# Reading a nanobody interface, edit by edit

Our target is the EIIA type-2 domain of the mannitol-specific PTS EIICBA component from Escherichia coli: FKLGAENIFLGRKAATKEEAIRFAGEQLVKGGYVEPEYVQAMLDREKLTPTYLGESIAVPHGTVEAKDRVLKTGVVFCQYPEGVRFGEEEDDIARLVIGIAARNNEHIQVITSLTNALDDESVIERLAHTTSVDEVLELLAGR

Our starting binder is a nanobody of 125 residues: QVQLQESGGGLVQAGGSLRLSCTTSGFRAIIRAMSWFRQAPGEEREFVGAIRRVSGRTDYADSVKGRFTISRDNAKNTFYLQMNSLKTEDTAVYYCAALPVFNEDFPLSEDGDYWGQGTQVTVSS

The two are predicted to dock like this:
């Protein structure tokens, strides 16, 4: 799959993780990655265990039962500079919410193709505050 | 791809202590929990305990509660199994296993998606 500018949404605000998850799911629908039922599947999946990874990153995605609702592999990159609580603790705050649709259990491959940058805290800080879609694309490509 | 390597196994007298390490490499951010399992010759693998990577919450098998402690050092991408008051019954190959965020199973299962190669622990009387 390929991340393009059309899948990057900067400067977002949300009061709850459910708002952030719904937005990501809706963009996956609009991009043709998933059927509309996948949005609720993402919300249902988050109830099982949080998809918060630490390091200000959450990766919402649908339940295993909804895998047939995925039409093509892709992601939406959603930036929340002020943060959204995504974990069980009060300070488990996501500023990068990456919605994932993956066919054929490719979830690890999808996030790995984005993610040399996501192991670098200074890159995470830039991604969390940039106003430039081009900067996001450059940072995720590994500079 | 996540890769796991155990270390720290060896021979120890009963009543002694040993600390195992499980070092992770590759894209480690997707790991939501790490588990320790053990297998004695001719036995099935037995769950020992687990730690959730972000929260640090732990769960233990009854046979090791109070003697074994699992911890993590996220800066070193390493998980530890501290084994105290060792018994001859603790003799086994110890494995670490990683459960990625995409695996919905809960509680932690015997079949994590990524496994290390194991490290031998032998407790002599």
């Amino acid at each position: 799959f390929k991340l393009g500018a059309e899948n990057i949404f900067l400067g977002r605000k949300a009061a709850t993780k459910e708002e952030a998850i719904r937005f990501a799911g809706e963009q996956l629908v609009k991009g043709g990655y998933v059927e509309p039922e996948y949005v609720q599947a993402m919300l249902d999946r988050e109830k099982l265990t949080p998809t918060y990874l630490g390091e200000s990153i959450a990766v919402p995605h649908g339940t295993v039962e909804a895998k047939d609702r995925v039409l093509k592999t892709g992601v939406v990159f959603c930036q929340y500079p002020e943060g959204v609580r995504f974990g069980e603790e009060e300070d488990d705050i996501a500023r990068l919410v990456i919605g994932i649709a993956a066919r054929n259990n490719e979830h690890i491959q999808v996030i790995t193709s984005l993610t040399n940058a996501l192991d670098d805290e200074s890159v995470i800080e830039r991604l969390a505050h940039t106003t430039s879609v081009d900067e996001v694309l450059e940072l995720l490509a590994g500079r | 791809q996540v890769q796991l390597q155990e270390s720290g196994g060896g021979l120890v007298q009963a009543g002694g202590s040993l600390r195992l390490s499980c070092t992770t490499s590759g894209f480690r951010a997707i790991i939501r929990a790490m588990s320790w399992f053990r297998q004695a010759p001719g036995e099935e693998r037995e769950f020992v305990g687990a730690i959730r990577r972000v929260s640090g919450r732990t769960d233990y098998a009854d046979s090791v509660k109070g003697r074994f402690t699992i911890s993590r050092d996220n800066a070193k991408n390493t998980f530890y199994l501290q084994m105290n008051s060792l018994k001859t019954e603790d003799t086994a190959v110890y494995y670490c296993a990683a459960l990625p965020v995409f695996n919905e199973d809960f509680p932690l299962s015997e079949d994590g998606d990524y496994w290390g190669q194991g490290t031998q622990v032998t407790v002599s009387s």

The site combines helical target residues, including R45, L48, H107, I108, I111, T115, L118 and D119, with the strand residue I100 and loops around L53, H61 and E88. Numbering runs sequentially along each chain, with no antibody scheme.

Every structure and binding effect here is a model prediction, and experiments might disagree. As we begin, the nanobody cannot be placed reliably on the target.

## 1. E104Y

Our first round swaps an acidic CDR3 residue, whose contacts are unknown, for an aromatic one. If E104Y is made, binding is likely to be poorer than for the start. There is still no dependable pose to tell us why.

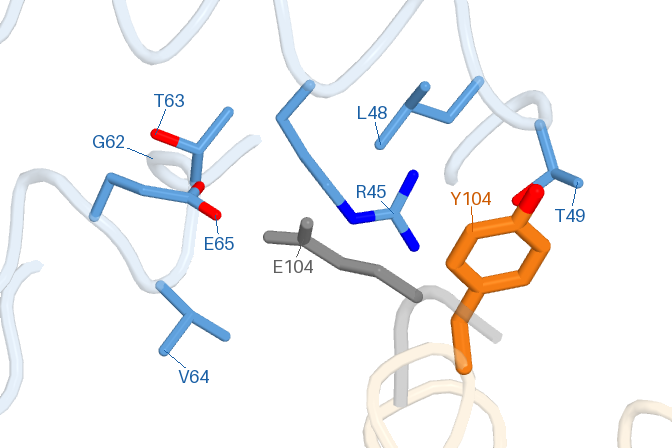
E104Y near target R45, L48 and V64, with the old side chain gray, the new one orange and target residues blue. Each close-up shows one of several predicted models, with close polar atoms joined by dashes; the text counts only contacts that most of the models share.

## 2. A29S+F102N+E104V

Next we change one CDR1 residue and two in CDR3, none with known partners. Applied to the start, these edits yield a looser predicted binder. This complex is also uncertain, and we cannot single out one edit.

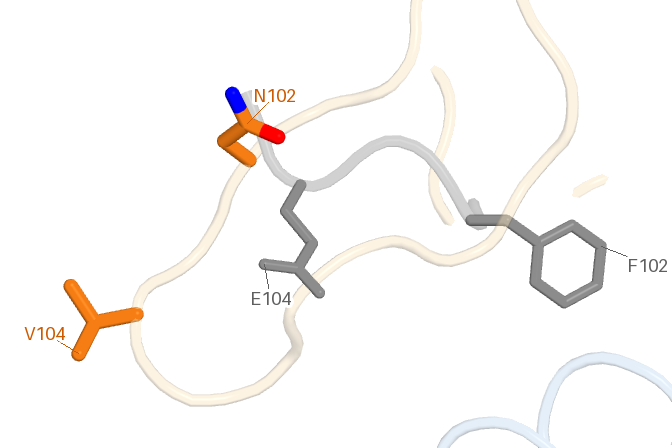
F102N+E104V, with the old binder laid onto the new pose and no target residue near enough to draw.

## 3. F27N+I30W+R32N

These edits all fall in CDR1, again without known contacts. After them, predicted affinity is about the same, so we keep the start. Binder N27 hydrogen-bonds to target T115, N116 and the T112 backbone, W30 rests on target I111, and N32 grazes target T49 and P50. Plausible contacts need not mean a better design.

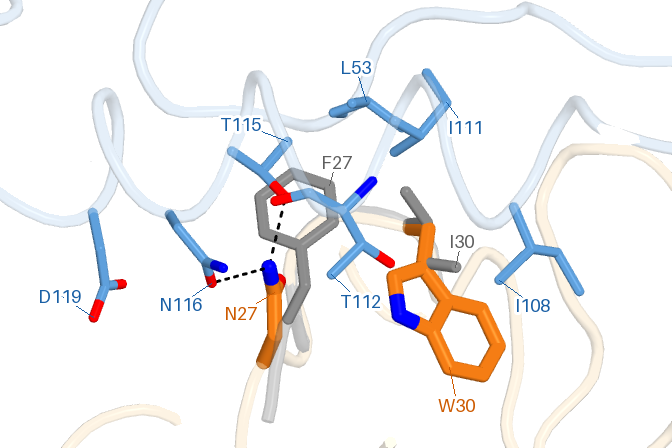
F27N+I30W beside target I111, T112, T115 and N116.

## 4. A29R

Now a small CDR1 alanine with no assigned partner becomes a long, positive arginine. If A29R is made, binding is likely to be better, and this becomes the best design so far.

Binder R29 forms salt bridges with target E55 and D119 and hydrogen-bonds to the target's L118 backbone. Reaching this acidic patch may help settle the nanobody in place.

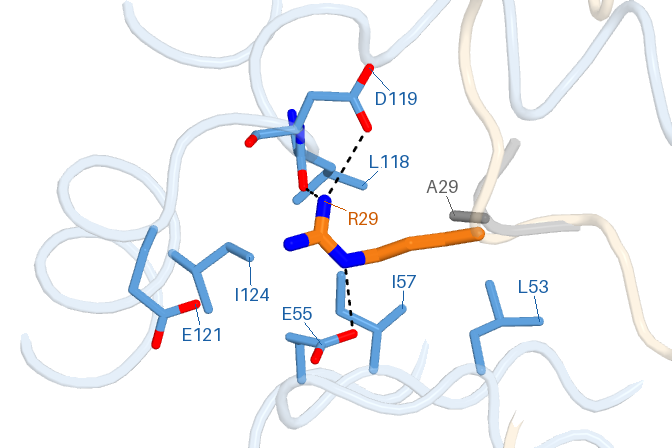
A29R among target E55, L118 and D119.

## 5. V101I

In CDR3, V101 nestles against target T51, L53 and V59, and its backbone hydrogen-bonds to target R45. V101I yields a binder predicted to match the best design so far, so valine stays. Isoleucine keeps those contacts except V59, suggesting that one extra carbon is tolerated but adds little.

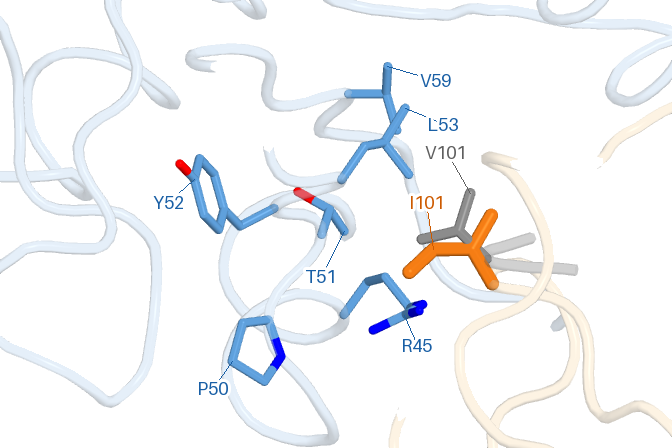
V101I with target R45, T51, L53 and V59.

## 6. F27K+I30M+P100I

In CDR1, F27 brushes target T112 and I30 leans on target I108, which CDR3's P100 just reaches. After these three edits, modelled affinity is essentially unchanged, and we leave them behind.

Binder K27 meets target T112, M30 spans target I108 and I111, and the new isoleucine sits on I108. Contacts with target E88 increase while binder R28 loses its salt bridge to target D119, so the changes may cancel.

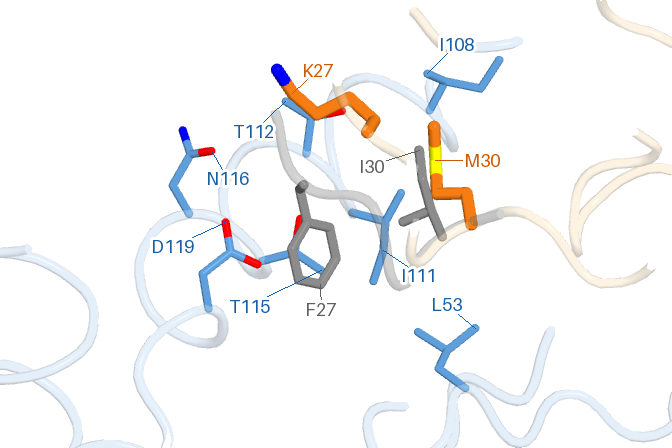
F27K+I30M near target I108, I111 and T112.

## 7. R29L

What happens if binder R29, paired with target E55 and D119, loses its charge? If R29L is made, binding is likely to be comparable, and we retain arginine.

Leucine lies against target T115, and binder F27 picks up target I108. Apparently nonpolar packing can stand in for those salt bridges.

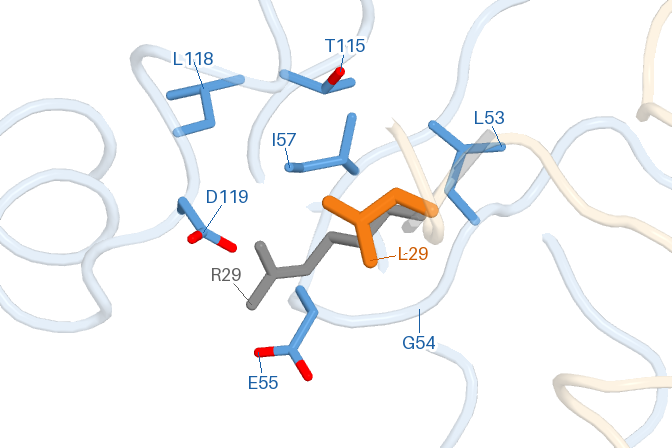
R29L beside target E55, T115 and D119.

## 8. Y114M

At the end of CDR3, Y114 rests on target I108. Y114M yields a looser predicted binder than the best design so far. Methionine finds no lasting contact, and CDR1 rearranges its interactions, losing the salt bridge from R28 to target D119. The ring may help seat the binder against this helix.

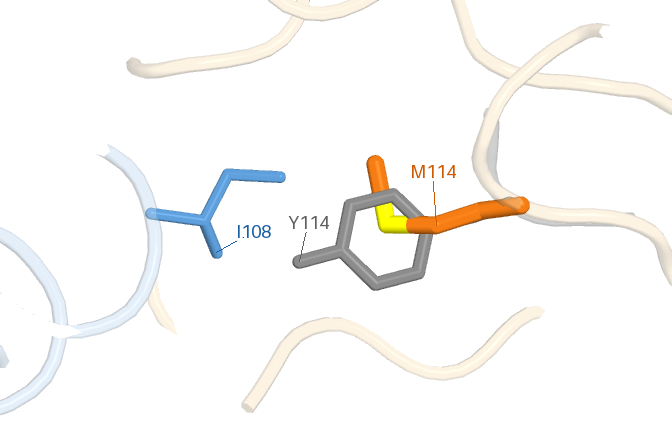
Y114M next to target I108.

## 9. R52S+V101Y+F102T

CDR2's R52 pairs with target E88. Binder V101 sits against target T51, L53 and V59, while F102 touches target H61, I100, H107, I108 and I111. After these edits, predicted affinity is far lower.

No reliable pose remains. Crowding at 101, loss of the ring at 102 and a broken salt bridge are all plausible causes that this round cannot separate.

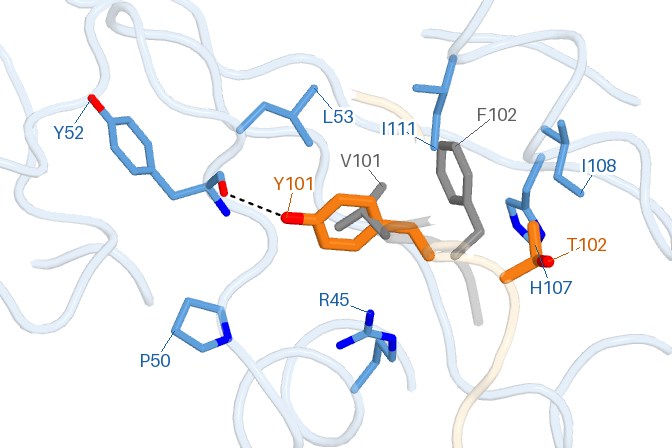
V101Y+F102T with target R45, L53, H107 and I111.

## 10. R29L+I30G+P100L

Binder R29 bridges target E55 and D119, while I30 and, faintly, P100 touch target I108. If all three are replaced, binding is likely to be comparable, so the best design so far stands.

Binder L29 spreads across target L53, E55, T115 and L118, G30 makes only glancing contact, and L100 meets target I108. Binder R28 gains a salt bridge to target E55, perhaps compensating for its neighbor's lost charge.

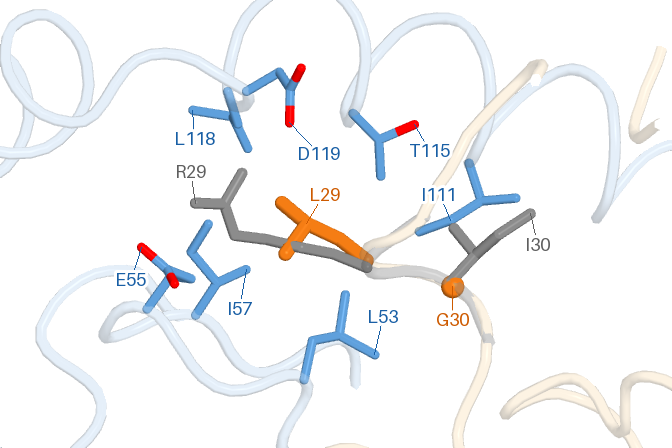
R29L+I30G near target L53, E55, T115 and L118.

## 11. F27Y+R28N+R53F

Binder F27 skims target T112, R28 pairs with target D119, and CDR2's R53 hydrogen-bonds to the target's L53 backbone. Together, these edits yield a much looser predicted binder. Its placement becomes uncertain. Removing polar anchors from two loops at once could be responsible, though the tyrosine may contribute.

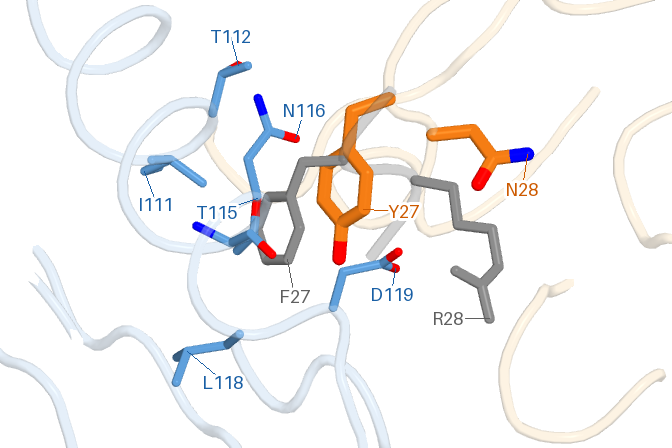
F27Y+R28N beside target T112, T115 and D119.

## 12. P100D+N103S+F106P

Back in CDR3, P100 only grazes target I108, and N103 and F106 have no consistent partners. After these edits, computed affinity is higher, and all three join A29R in the best design so far.

Binder D100 now rests on target I108, S103 brushes target R45 and T49, and P106 still has no partner. Binder F27 also gains target T115. These modest changes explain little; a more suitable loop shape is one possibility.

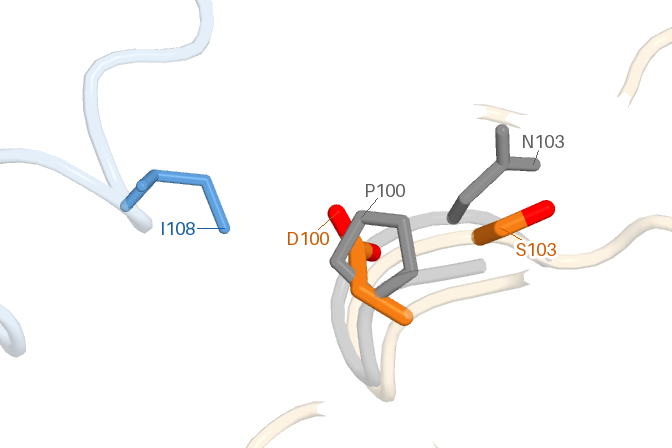
P100D+N103S with target I108.

## 13. R29L

In this new background, binder R29 still engages target E55, D119 and the L118 backbone. If R29L is made here, binding is likely to be comparable, so arginine stays.

Leucine lies against target E55, while binder F27 trades target I111, T115 and D119 for T112 and N116. Again, the charge at 29 looks dispensable.

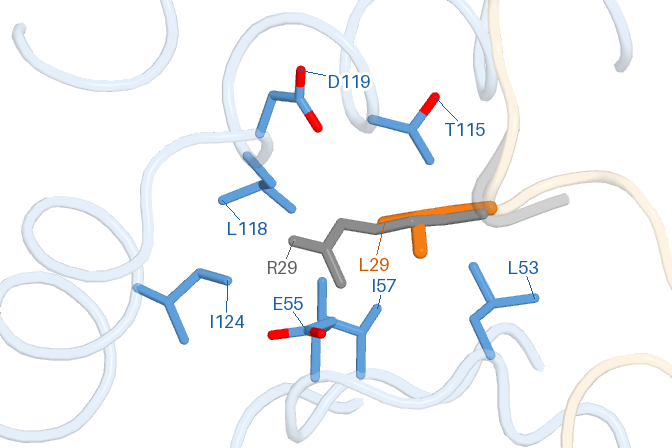
R29L among target E55, T115, L118 and D119.

## 14. V101Q

We now put a polar side chain where binder V101 meets target T51, L53 and V59. V101Q, applied to the best design so far, yields a looser predicted binder.

The residue adds a backbone hydrogen bond to target H61 but loses T51 and V59, and binder F27 shifts its contacts too. Since isoleucine is tolerated, this spot probably prefers branched, nonpolar side chains.

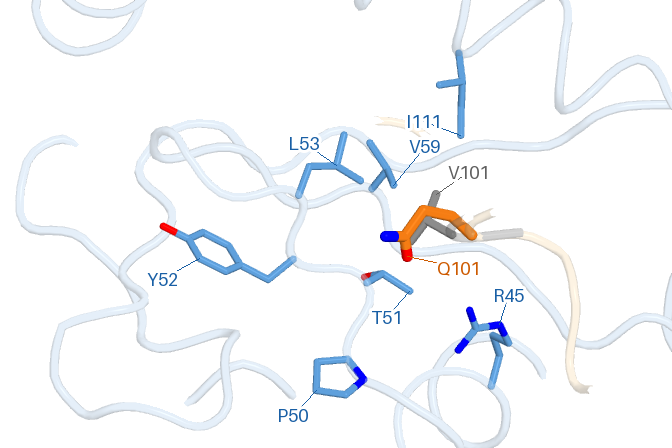
V101Q near target R45, T51, L53 and V59.

## 15. F27S+R53H+E104M

Binder F27 covers target I111, T115, L118 and D119, and R53 bonds to the target's L53 backbone. Binder E104 fits among target R45, L48, T63 and V64, hydrogen-bonding to the V64 backbone. After these edits, expected affinity is far lower.

Binder S27 exchanges the ring's packing for a hydrogen bond to target T112, and H53 scarcely reaches target L53. Binder M104 touches target R45, L48 and T49 without the backbone bond. All three loops give something up, so the cost may be shared.

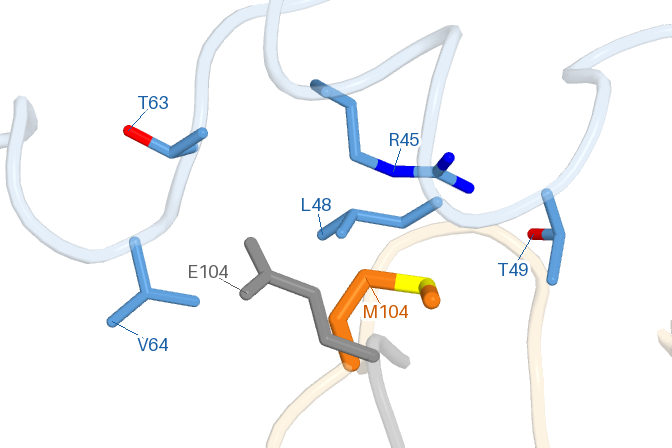
E104M with target R45, L48, T49 and V64.

## 16. R28N+R29H+V101T

Binder R28 and R29 supply salt bridges to the target's acidic patch, and V101 holds target T51, L53 and V59. If these edits are made, binding is likely to be much poorer.

The nanobody adopts a different pose, with N28 and H29 just skimming target I108 and T101 lacking a stable contact. Weakening two attachment points together may undo the earlier arrangement.

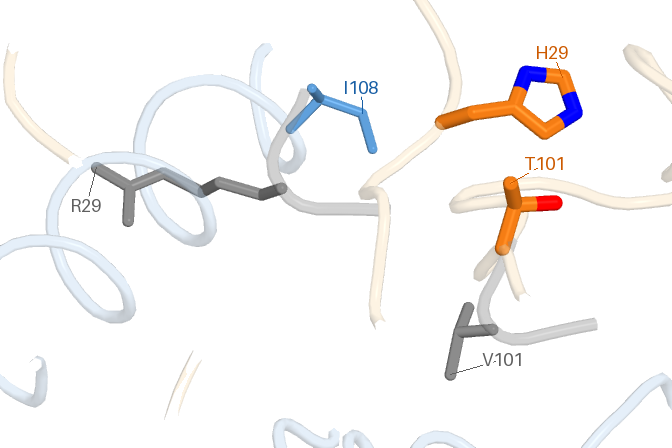
R29H+V101T and target I108, with the old binder laid onto the new pose.

## 17. R28Y+R29L+L108S

Binder R28 pairs with target D119, and R29 with both E55 and D119; the binder's own L108, in CDR3, has no regular partner. These edits yield a tighter predicted binder than the best design so far, and we keep them.

Binder L29 rests on target E55, while Y28 and S108 make no persistent contact. Binder V54 gains target L53, and F102 loses target V59 and I108. The contacts do not explain the gain. R29L alone is neutral, which points to the other edits or to the combination.

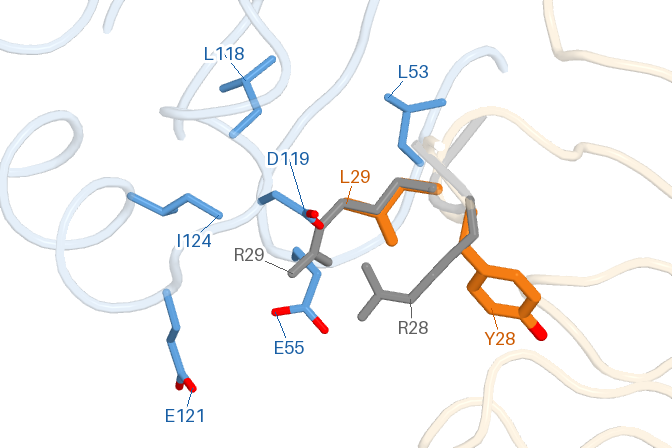
R28Y+R29L beside target E55, L118 and D119.

## What this target wants

The best design overall carries R28Y+R29L+P100D+N103S+F106P+L108S on the round 4 design: QVQLQESGGGLVQAGGSLRLSCTTSGFYLIIRAMSWFRQAPGEEREFVGAIRRVSGRTDYADSVKGRFTISRDNAKNTFYLQMNSLKTEDTAVYYCAALDVFSEDPPSSEDGDYWGQGTQVTVSS

It is predicted to bind far better than the start, with a confidently modelled interface.

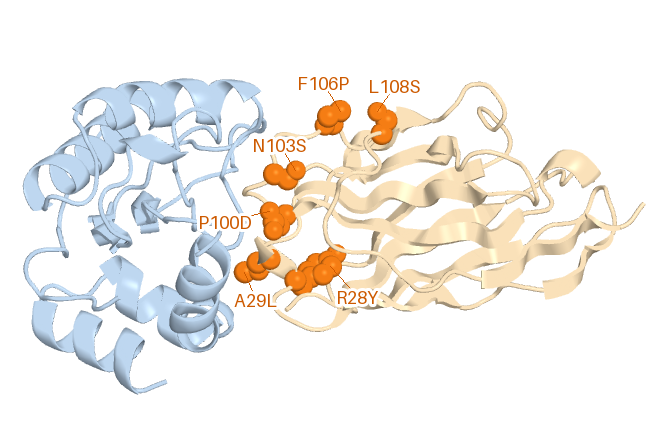
The final complex, with the target pale blue, the binder pale orange and side chains that differ from the start as orange spheres.

The predictions favor a CDR3 core with a branched, nonpolar residue at 101 against target T51 and L53. Beside it, F102 meets target H61, I100, H107 and I111, and E104 hydrogen-bonds to the target's V64 backbone. Tyrosine is preferred to methionine at binder position 114.

Around that core, the favored design lays F27 and I30 on the target helix bearing I111. Its R53 bonds to the target's L53 backbone, V54 covers target Y52 and L53, and R57 pairs with target E88. These roles, like that of F102, are not isolated by single edits. At binder position 29, arginine beats alanine and leucine matches arginine, so reach seems to matter more than charge.

The predictions disfavor glutamine at binder position 101, tyrosine at 104, and combinations that strip out F102 or R53. Above all, they favor preserving the central packing and backbone hydrogen bonds while varying the loop positions around them.